The target is the glutathione-dependent formaldehyde-activating protein GFA from Shewanella.

Target sequence: MPKNTLREGGCLCGAIRYQVEGEPFDADYCHCRSCQKSTGSAFGAWMDFNTIQVIWLKGQVTEFASSELIRRGFCDQCGTSLTYRHIQYPDYSTLSIASLDNANQIQPKYHIYTESQLNWLVIKDDCQRYPQGRSC

The binder is a minibinder of 85 residues, with an N-terminal loop followed by two helices.

Starting sequence: GIFGPAYGKEPLSKEELREFIIKFFKHQVPRIKEYFSELLEFKLEEAKEKSEKEKEKITKEVMEMMMQNIKNAYETMIKELKEVQ

Folding the sequences together gives this model.
Amino acid sequence: MPKNTLREGGCLCGAIRYQVEGEPFDADYCHCRSCQKSTGSAFGAWMDFNTIQVIWLKGQVTEFASSELIRRGFCDQCGTSLTYRHIQYPDYSTLSIASLDNANQIQPKYHIYTESQLNWLVIKDDCQRYPQGRSC
Amino acid sequence: GIFGPAYGKEPLSKEELREFIIKFFKHQVPRIKEYFSELLEFKLEEAKEKSEKEKEKITKEVMEMMMQNIKNAYETMIKELKEVQ
């Protein structure tokens, strides 16, 4: 019988390593200003897991409280932005797609906060775009 | 992400948060052990032509990494429990 897919990733310098088991239940491009600033990039590319799917194998992220409830994790040795979490929903963990060893394996499904998307950025795809956060 | 209200879930109470954090840490330890056990098997297969002294060094290094990561998980649990306070 096939086993769950295992994928590894981590920061640029190797001080932090993780393994994820199985598939993320969602993935997106986030164009919000906080994602742009915290990643130092035009957008954040994120994959969402149930926390139980994530295993921290080396090191630990350092976290910045970007608001009372939001923690953004990064490597304090090399600066790599790795995680996003809301402390009231500990069963949901969001990790940077770009931090995977093989980041081509996970593709974002849609764009959020496109109202703050940088106007020189063009991403050609058929994905749904939401000016702000996605609602049910 | 569909995090937060879009998930359609009520936030956990403080007591539920503490219980989840503790359960997650307890769940993490066996998975860390399994990961490093598999890593050790892989590294010793790579080193099958090496001396016994070199294989012993590999084993020690992998076990030290495992123990450090269990310690890190415990420290993370304590930090997160303090945030619930």
């Amino acid at each position: 019988m096939p086993k769950n897919t295992l994928r590894e990733g981590g920061c640029l310098c190797g001080a932090i390593r993780y393994q994820v088991e199985g598939e993320p239940f969602d993935a997106d491009y986030c164009h919000c200003r906080s994602c742009q600033k915290s990643t130092g990039s035009a957008f954040g590319a994120w994959m969402d897991f149930n926390t139980i799917q994530v295993i921290w194998l080396k090191g630990q992220v350092t976290e910045f409280a970007s608001s009372e409830l939001i923690r953004r994790g990064f490597c304090d040795q090399c600066g790599t932005s790795l995680t996003y979490r809301h402390i009231q929903y500990p069963d949901y963990s969001t990790l940077s797609i770009a931090s995977l060893d093989n980041a081509n394996q996970i593709q974002p499904k849609y764009h959020i906060y496109t109202e703050s998307q940088l106007n020189w950025l063009v991403i050609k795809d058929d994905c749904q775009r939401y000016p702000q956060g996605r609602s049910c | 992400g569909i995090f937060g209200p879009a998930y359609g879930k009520e936030p956990l109470s403080k007591e539920e948060l503490r219980e989840f954090i503790i359960k997650f840490f307890k769940h993490q330890v066996p998975r860390i052990k399994e990961y490093f056990s598999e890593l050790l098997e892989f590294k010793l297969e790579e080193a099958k032509e090496k001396s016994e002294k070199e294989k012993e060094k590999i084993t020690k290094e992998v076990m030290e990494m495992m123990m450090q990561n269990i310690k890190n998980a415990y420290e993370t649990m304590i930090k997160e429990l303090k945030e619930v306070q």

The site combines exposed strands with neighboring loops. At the start, the binder's N-terminal loop lies against the target loop from Q88 to Y92. Helix 1 runs from target P90 past T51, I52 and I55 to L57, while helix 2 passes target G59 and Q60 and ends near the target's charged E63 and R85. Every structure described here, and every gain, loss or lack of change in binding, is computed rather than measured.

## Mutant 1: Y7F

According to the structural model, Y7F decreases binding to the target. Binder Y7, in the N-terminal loop, has no persistent target contact, and the mutant cannot be placed reliably. The contacts therefore do not explain the cost of removing the hydroxyl. The starting design remains the running best.

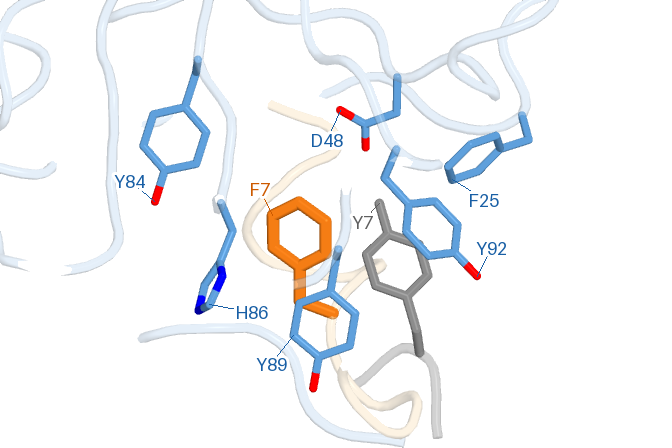
Y7F laid onto the earlier design's pose near target Y84, H86, Y89 and Y92, with the old side chain gray, the new one orange and target residues blue. Here and below, any dashes link polar atoms that lie close in one sampled model; the text counts only contacts that most of the models share.

## Mutant 2: N72F

With N72F, predicted affinity stays about where it was. On helix 2, binder N72 rests against target Q60, and the larger phenylalanine also reaches target G59. The binder's loop gains packing through I2 and A6 but loses the salt bridge from K9 to target D91, so the changes may cancel. The edit is not kept.

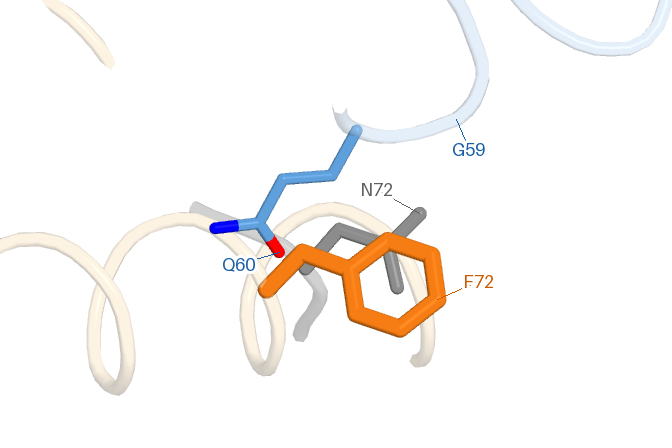
N72F beside target G59 and Q60.

## Mutant 3: N69D

The modeled complex suggests that N69D loosens binding relative to the running best. Binder N69, on helix 2, lies against target L57 and hydrogen-bonds to the target backbone at L57, K58 and G59. Aspartate replaces a hydrogen-bond donor with a negative charge, plausibly a poor neighbor for backbone carbonyls, though the mutant's pose is uncertain. The edit is dropped.

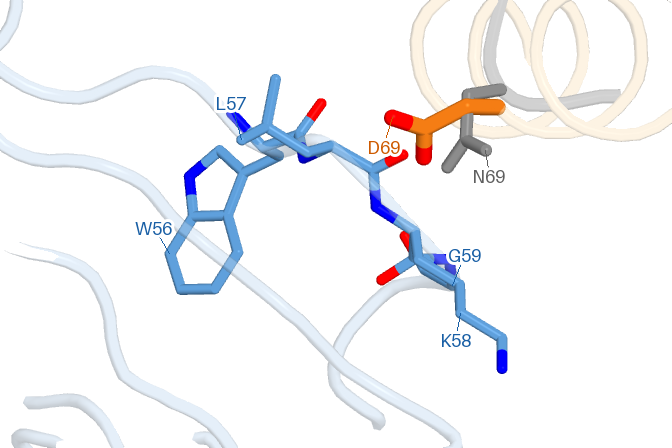
N69D laid onto the earlier pose beside target W56, L57, K58 and G59.

## Mutant 4: I2M

After I2M, the complex is predicted to hold about as well as before. Binder I2, in the loop, only grazes target F25 and D48, so another hydrophobic side chain may have little to disturb. Where the methionine settles is unclear, and isoleucine stays.

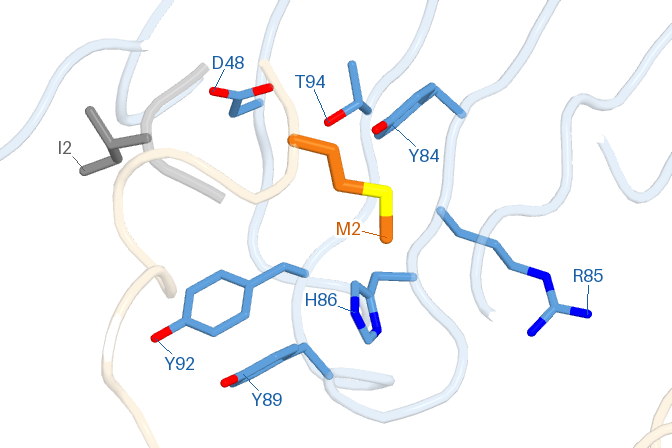
I2M laid onto the earlier pose near target D48, Y84, H86 and Y92.

## Mutant 5: R31I

In the structural model, R31I reduces binding. From helix 1, binder R31 forms a salt bridge with target E21, hydrogen-bonds to the backbone of target I52 and leans on target I55. The mutant has no dependable pose, but a short nonpolar side chain cannot supply those polar interactions, which probably accounts for the loss. The edit is discarded.

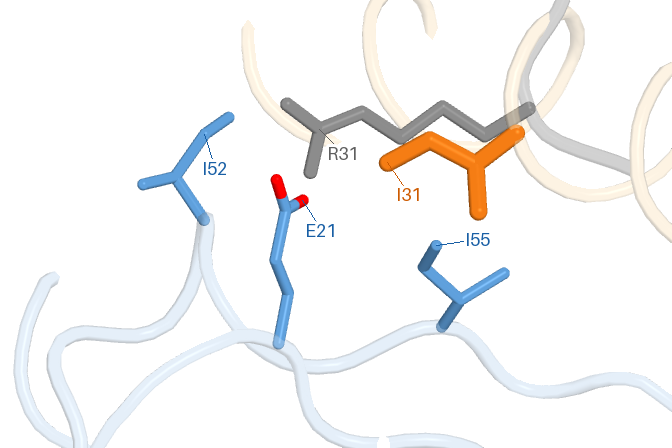
R31I laid onto the earlier pose beside target E21, I52 and I55.

## Mutant 6: K9V

With K9V, affinity is expected to decrease. Binder K9 ties loop to loop: it contacts target Y89 through packing and a backbone hydrogen bond, pairs with target D91 and hydrogen-bonds to target Y92. Valine likely lacks the reach and charge for this role, although its placement is uncertain. Lysine stays.

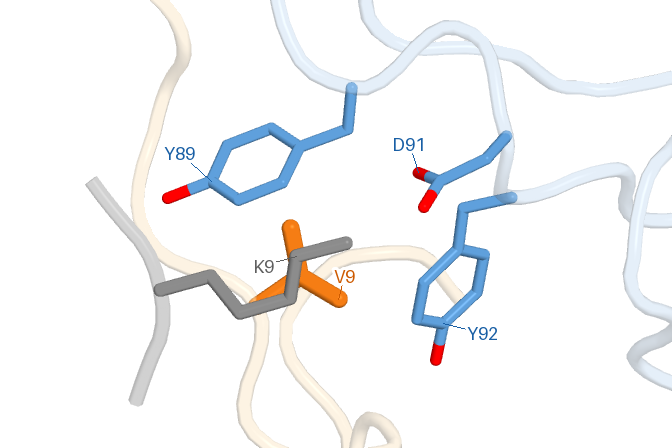
K9V with target Y89, D91 and Y92.

## Mutant 7: F24N

The modeled complex suggests that F24N tightens binding greatly. Binder F24, on helix 1, presses against target T51 and I52, whereas asparagine hardly reaches them. Hydrogen bonds from binder K9 to target Y92 and from binder T76 to target Q60 also disappear, so the contacts alone do not explain the gain. One possibility is that the bulky ring crowds the helix against the target and a smaller side chain lets it settle. This mutant becomes the running best.

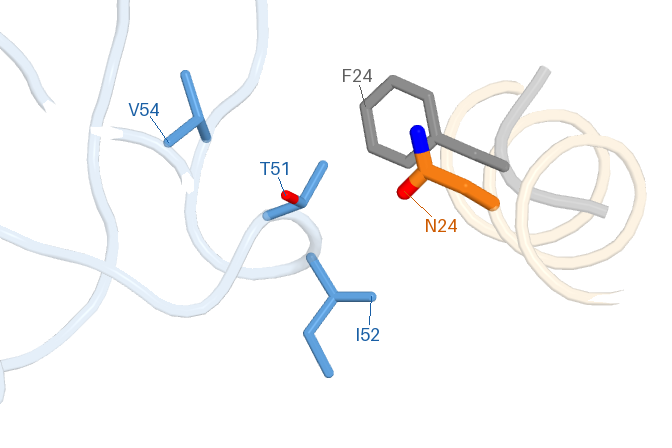
F24N beside target T51, I52 and V54.

## Mutant 8: F36M

F36M leaves the computed strength of the complex essentially as it was. At this position on helix 1, both phenylalanine and methionine merely brush target L57, which suggests a peripheral role. Small shifts in hydrogen bonding elsewhere bring no clear benefit, and the edit is not kept.

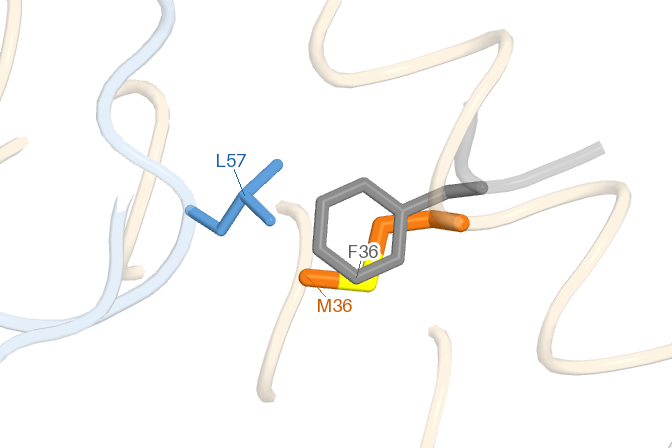
F36M beside target L57.

## Mutant 9: E83W

According to the model, E83W decreases binding. Near the end of helix 2, binder E83 forms salt bridges with target R71 and R85, despite lying close to the like charge of target E63. Tryptophan trades these for packing against target I87. Binder E80 picks up target R85, but binder K79 loses its bridge to target E63. The charge network appears more valuable than the new nonpolar contact, and glutamate stays.

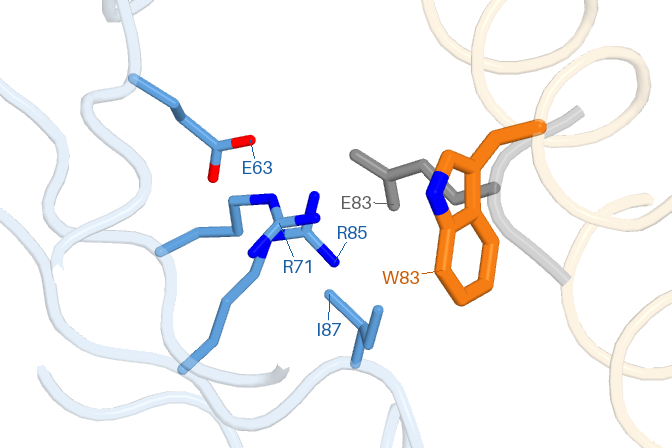
E83W among target E63, R71, R85 and I87.

## Mutant 10: I21Y, N72H and T76Q

With I21Y, N72H and T76Q together, affinity is predicted to fall. On helix 1, binder Y21 reaches target P90 and hydrogen-bonds to the backbone of target I87, where isoleucine has no lasting contact. On helix 2, binder position 72 shifts from target Q60 to G59, and binder Q76 turns a marginal contact with target Q60 into a hydrogen bond. These contacts do not explain the decline, and no single edit can be blamed. None is kept.

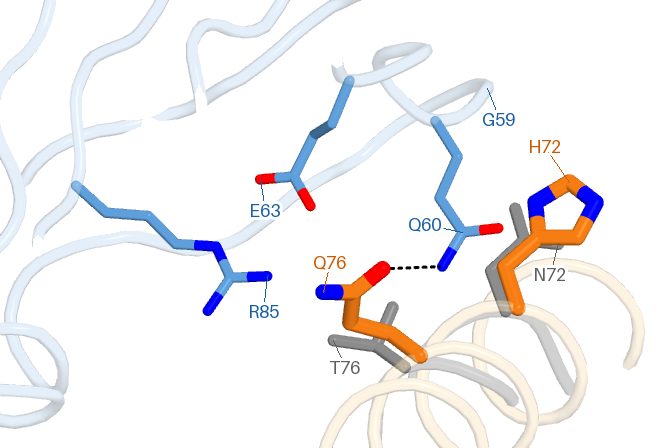
N72H and T76Q near target G59, Q60, E63 and R85.

## Mutant 11: F3N, Q28D and E83M

The modeled complex suggests that F3N, Q28D and E83M together loosen binding severely. Binder position 3 loses its packing against target Y84. On helix 1, the shorter, charged D28 loses glutamine's hydrogen bond to the backbone of target V54. Binder M83 touches target I87 but cannot form salt bridges with target R71 and R85. Each loss could contribute, their shares cannot be separated, and all three edits are dropped.

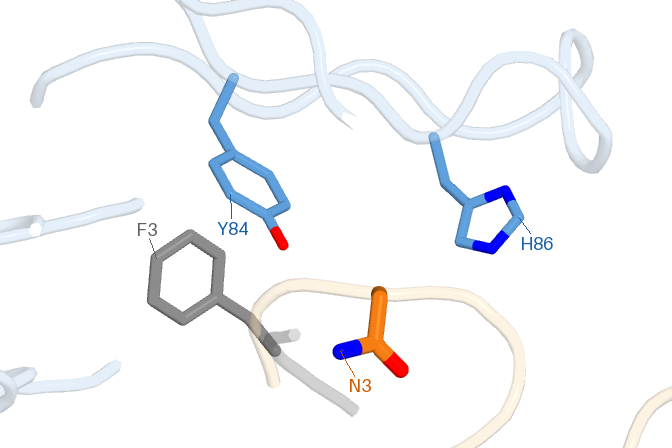
F3N near target Y84 and H86, with the old binder laid onto the new pose.

## Mutant 12: R31K

Owing to R31K, the complex is predicted to strengthen. Lysine preserves the salt bridge with target E21 and the packing against target I55, giving up the hydrogen bond to the backbone of target I52. Taken with R31I, this suggests that a positive charge on a long side chain is what matters, although the contacts do not show why lysine surpasses arginine. The edit joins the running best.

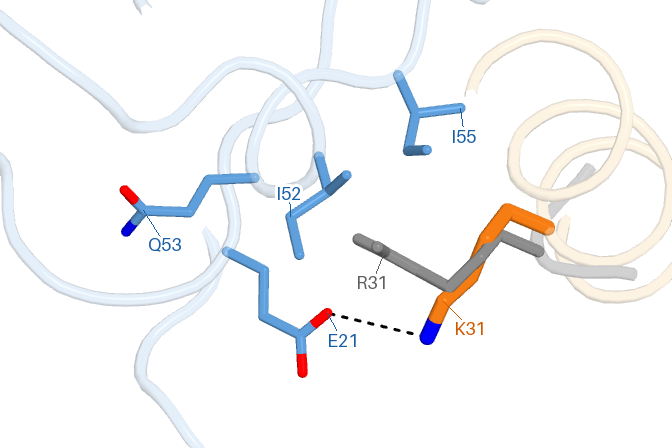
R31K beside target E21, I52, Q53 and I55.

## Mutant 13: G1N

In the structural model, G1N leaves binding largely unaffected. Binder G1 makes backbone hydrogen bonds to target D26, D28 and Y110, while asparagine makes them to target D28 and D48 and rests against target I112. Bonding through the backbone may make the side chain less important here. Glycine stays.

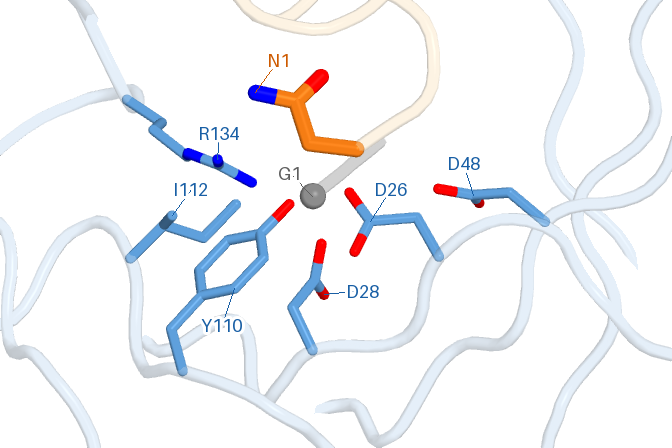
G1N among target D26, D28, D48, Y110 and I112.

## Mutant 14: Q28N

With Q28N, affinity is expected to drop. Binder Q28 hydrogen-bonds to the target backbone at V54 and W56 and lies against target I55. Asparagine carries the same amide on a chain one methylene shorter and only skims target V54 and I55, so reach is the likely requirement. Glutamine stays.

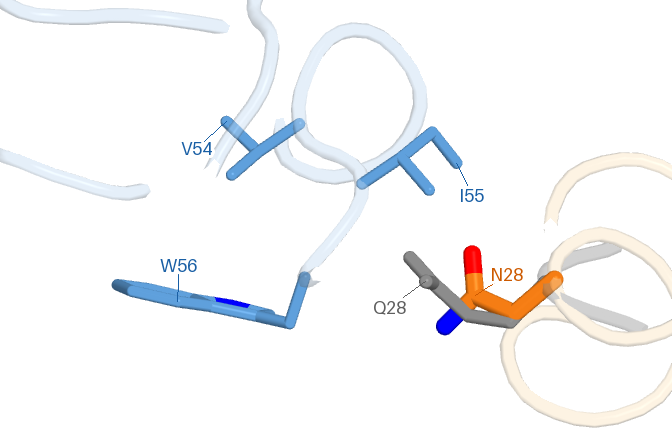
Q28N beside target V54, I55 and W56.

## Mutant 15: E10D, L17Q and I32L

The modeled complex suggests that E10D, L17Q and I32L together tighten binding. In the binder's loop, either acid at position 10 scarcely meets target Y89. On helix 1, Q17 keeps leucine's contacts with target Q88 and P90, and binder L32 sits against target I55, which isoleucine only grazes. Binder I21, E83 and Q85 gain packing against target P90, I87 and L69, respectively. A closer overall fit may be responsible, but no edit can be credited alone. All three are carried forward.

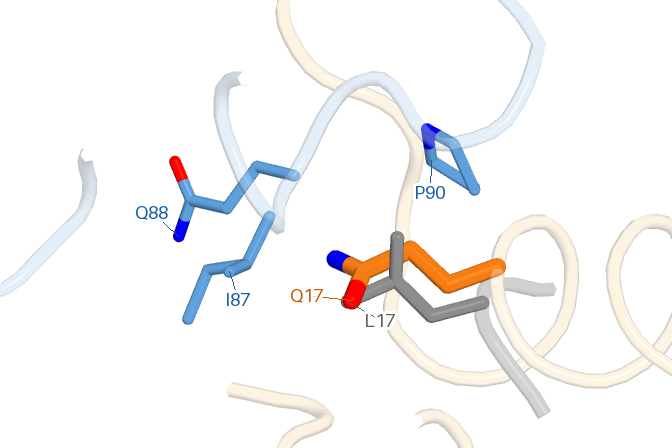
L17Q beside target I87, Q88 and P90.

## Mutant 16: F20R

After F20R, the predicted complex is about as strong as before. Binder F20, on helix 1, covers target T51, P90 and D91. Arginine still lies along target P90 and D91 and forms a salt bridge with the latter, but binder K9 loses its own bridge to that residue. The new charge seems to replace an interaction rather than add one, and the edit is not kept.

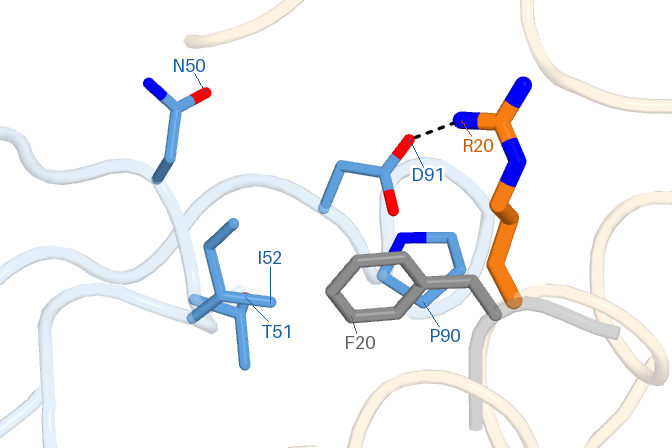
F20R near target T51, P90 and D91.

## Mutant 17: N69A

According to the structural model, N69A increases binding. Alanine gives up asparagine's hydrogen bonds to the target backbone at L57 and K58 and only lightly touches target W56 and L57. Meanwhile, binder L32 gains packing against target L57, and binder Y35 hydrogen-bonds to target E8. A small, neutral residue may let helix 1 fit better while avoiding the cost of burying a polar group, a cost that would be higher still for the aspartate of N69D. The edit joins the running best.

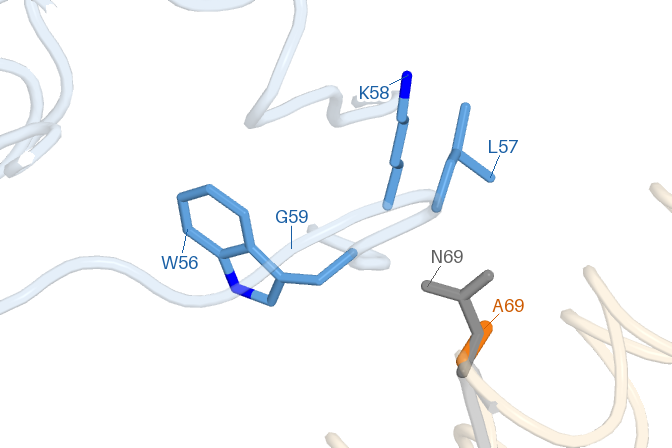
N69A beside target W56, L57, K58 and G59.

## Mutant 18: P11I

With P11I, computed affinity hardly moves. Both side chains lie against target Q88 and Y89, so the proline ring appears dispensable for this packing. Binder L12 and Q85 lose backbone hydrogen bonds to target Q88 without an evident penalty. Proline stays.

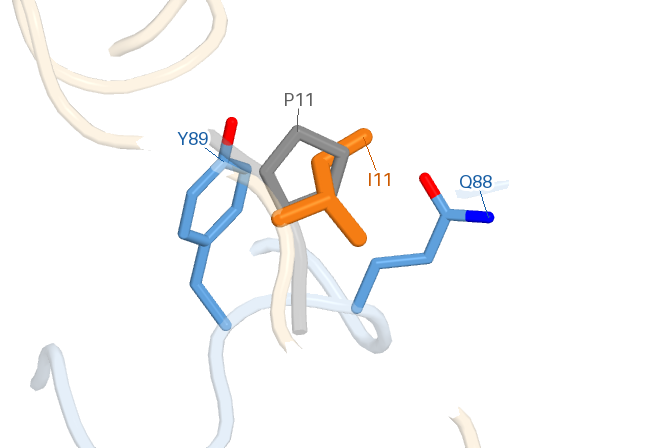
P11I beside target Q88 and Y89.

## Mutant 19: F3L, D10F and E34L

The modeled complex suggests that F3L, D10F and E34L together make little difference to binding. Binder L3 nestles against target H86, Y89 and Y92, whereas F3 in the running best only brushes target Y84. Binder position 10 remains marginal to target Y89, and binder position 34 has no stable target contact either way. Binder Y7 gains a hydrogen bond to target R134 while binder L32 leaves target L57, so gains and losses may balance. None of the edits is kept.

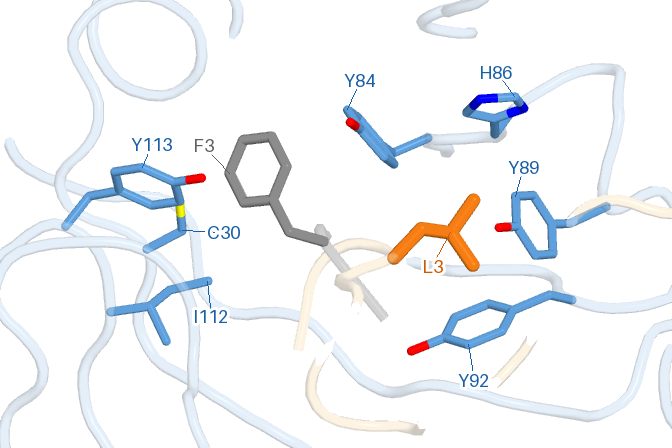
F3L near target Y84, H86, Y89 and Y92.

## The final design

The overall best is mutant 17, which carries E10D, L17Q, F24N, R31K, I32L and N69A. Its interface is modeled with confidence, and it is predicted to bind far better than the start.

Final sequence: GIFGPAYGKDPLSKEEQREFIIKNFKHQVPKLKEYFSELLEFKLEEAKEKSEKEKEKITKEVMEMMMQAIKNAYETMIKELKEVQ

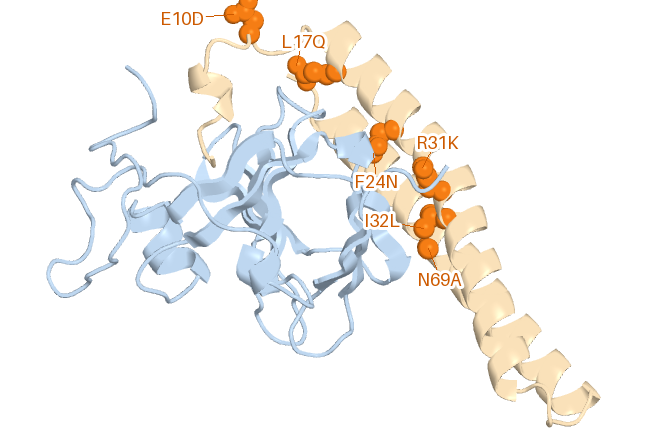
The whole final complex, with the target pale blue, the binder pale orange and side chains that differ from the start as orange spheres.

## What this target wants from a binder

Along the target's strands, the predictions favor long polar side chains with specific partners: glutamine at binder position 28 to reach the backbone of target V54, and lysine at binder position 31 to pair with target E21. Binder L32 and Y35 cover target L57 nearby. Smaller residues are favored at binder positions 24 and 69, where asparagine and alanine improve predicted binding despite making less direct contact.

At the target loop, the predictions favor keeping binder K9 against target Y89 and D91, with binder P11, L12, Q17, F20 and I21 packed around target Q88 to P90. On helix 2, they favor glutamate at position 83, facing target R71 and R85.

The binder changes to avoid, according to these predictions, are nonpolar replacements for the charges at 9, 31 and 83, a shorter side chain at 28, a bulky ring at 24, a negative charge at 69 and loss of the hydroxyl at 7. Added contacts alone are a poor guide, since several mutants gain them with no rise in predicted affinity.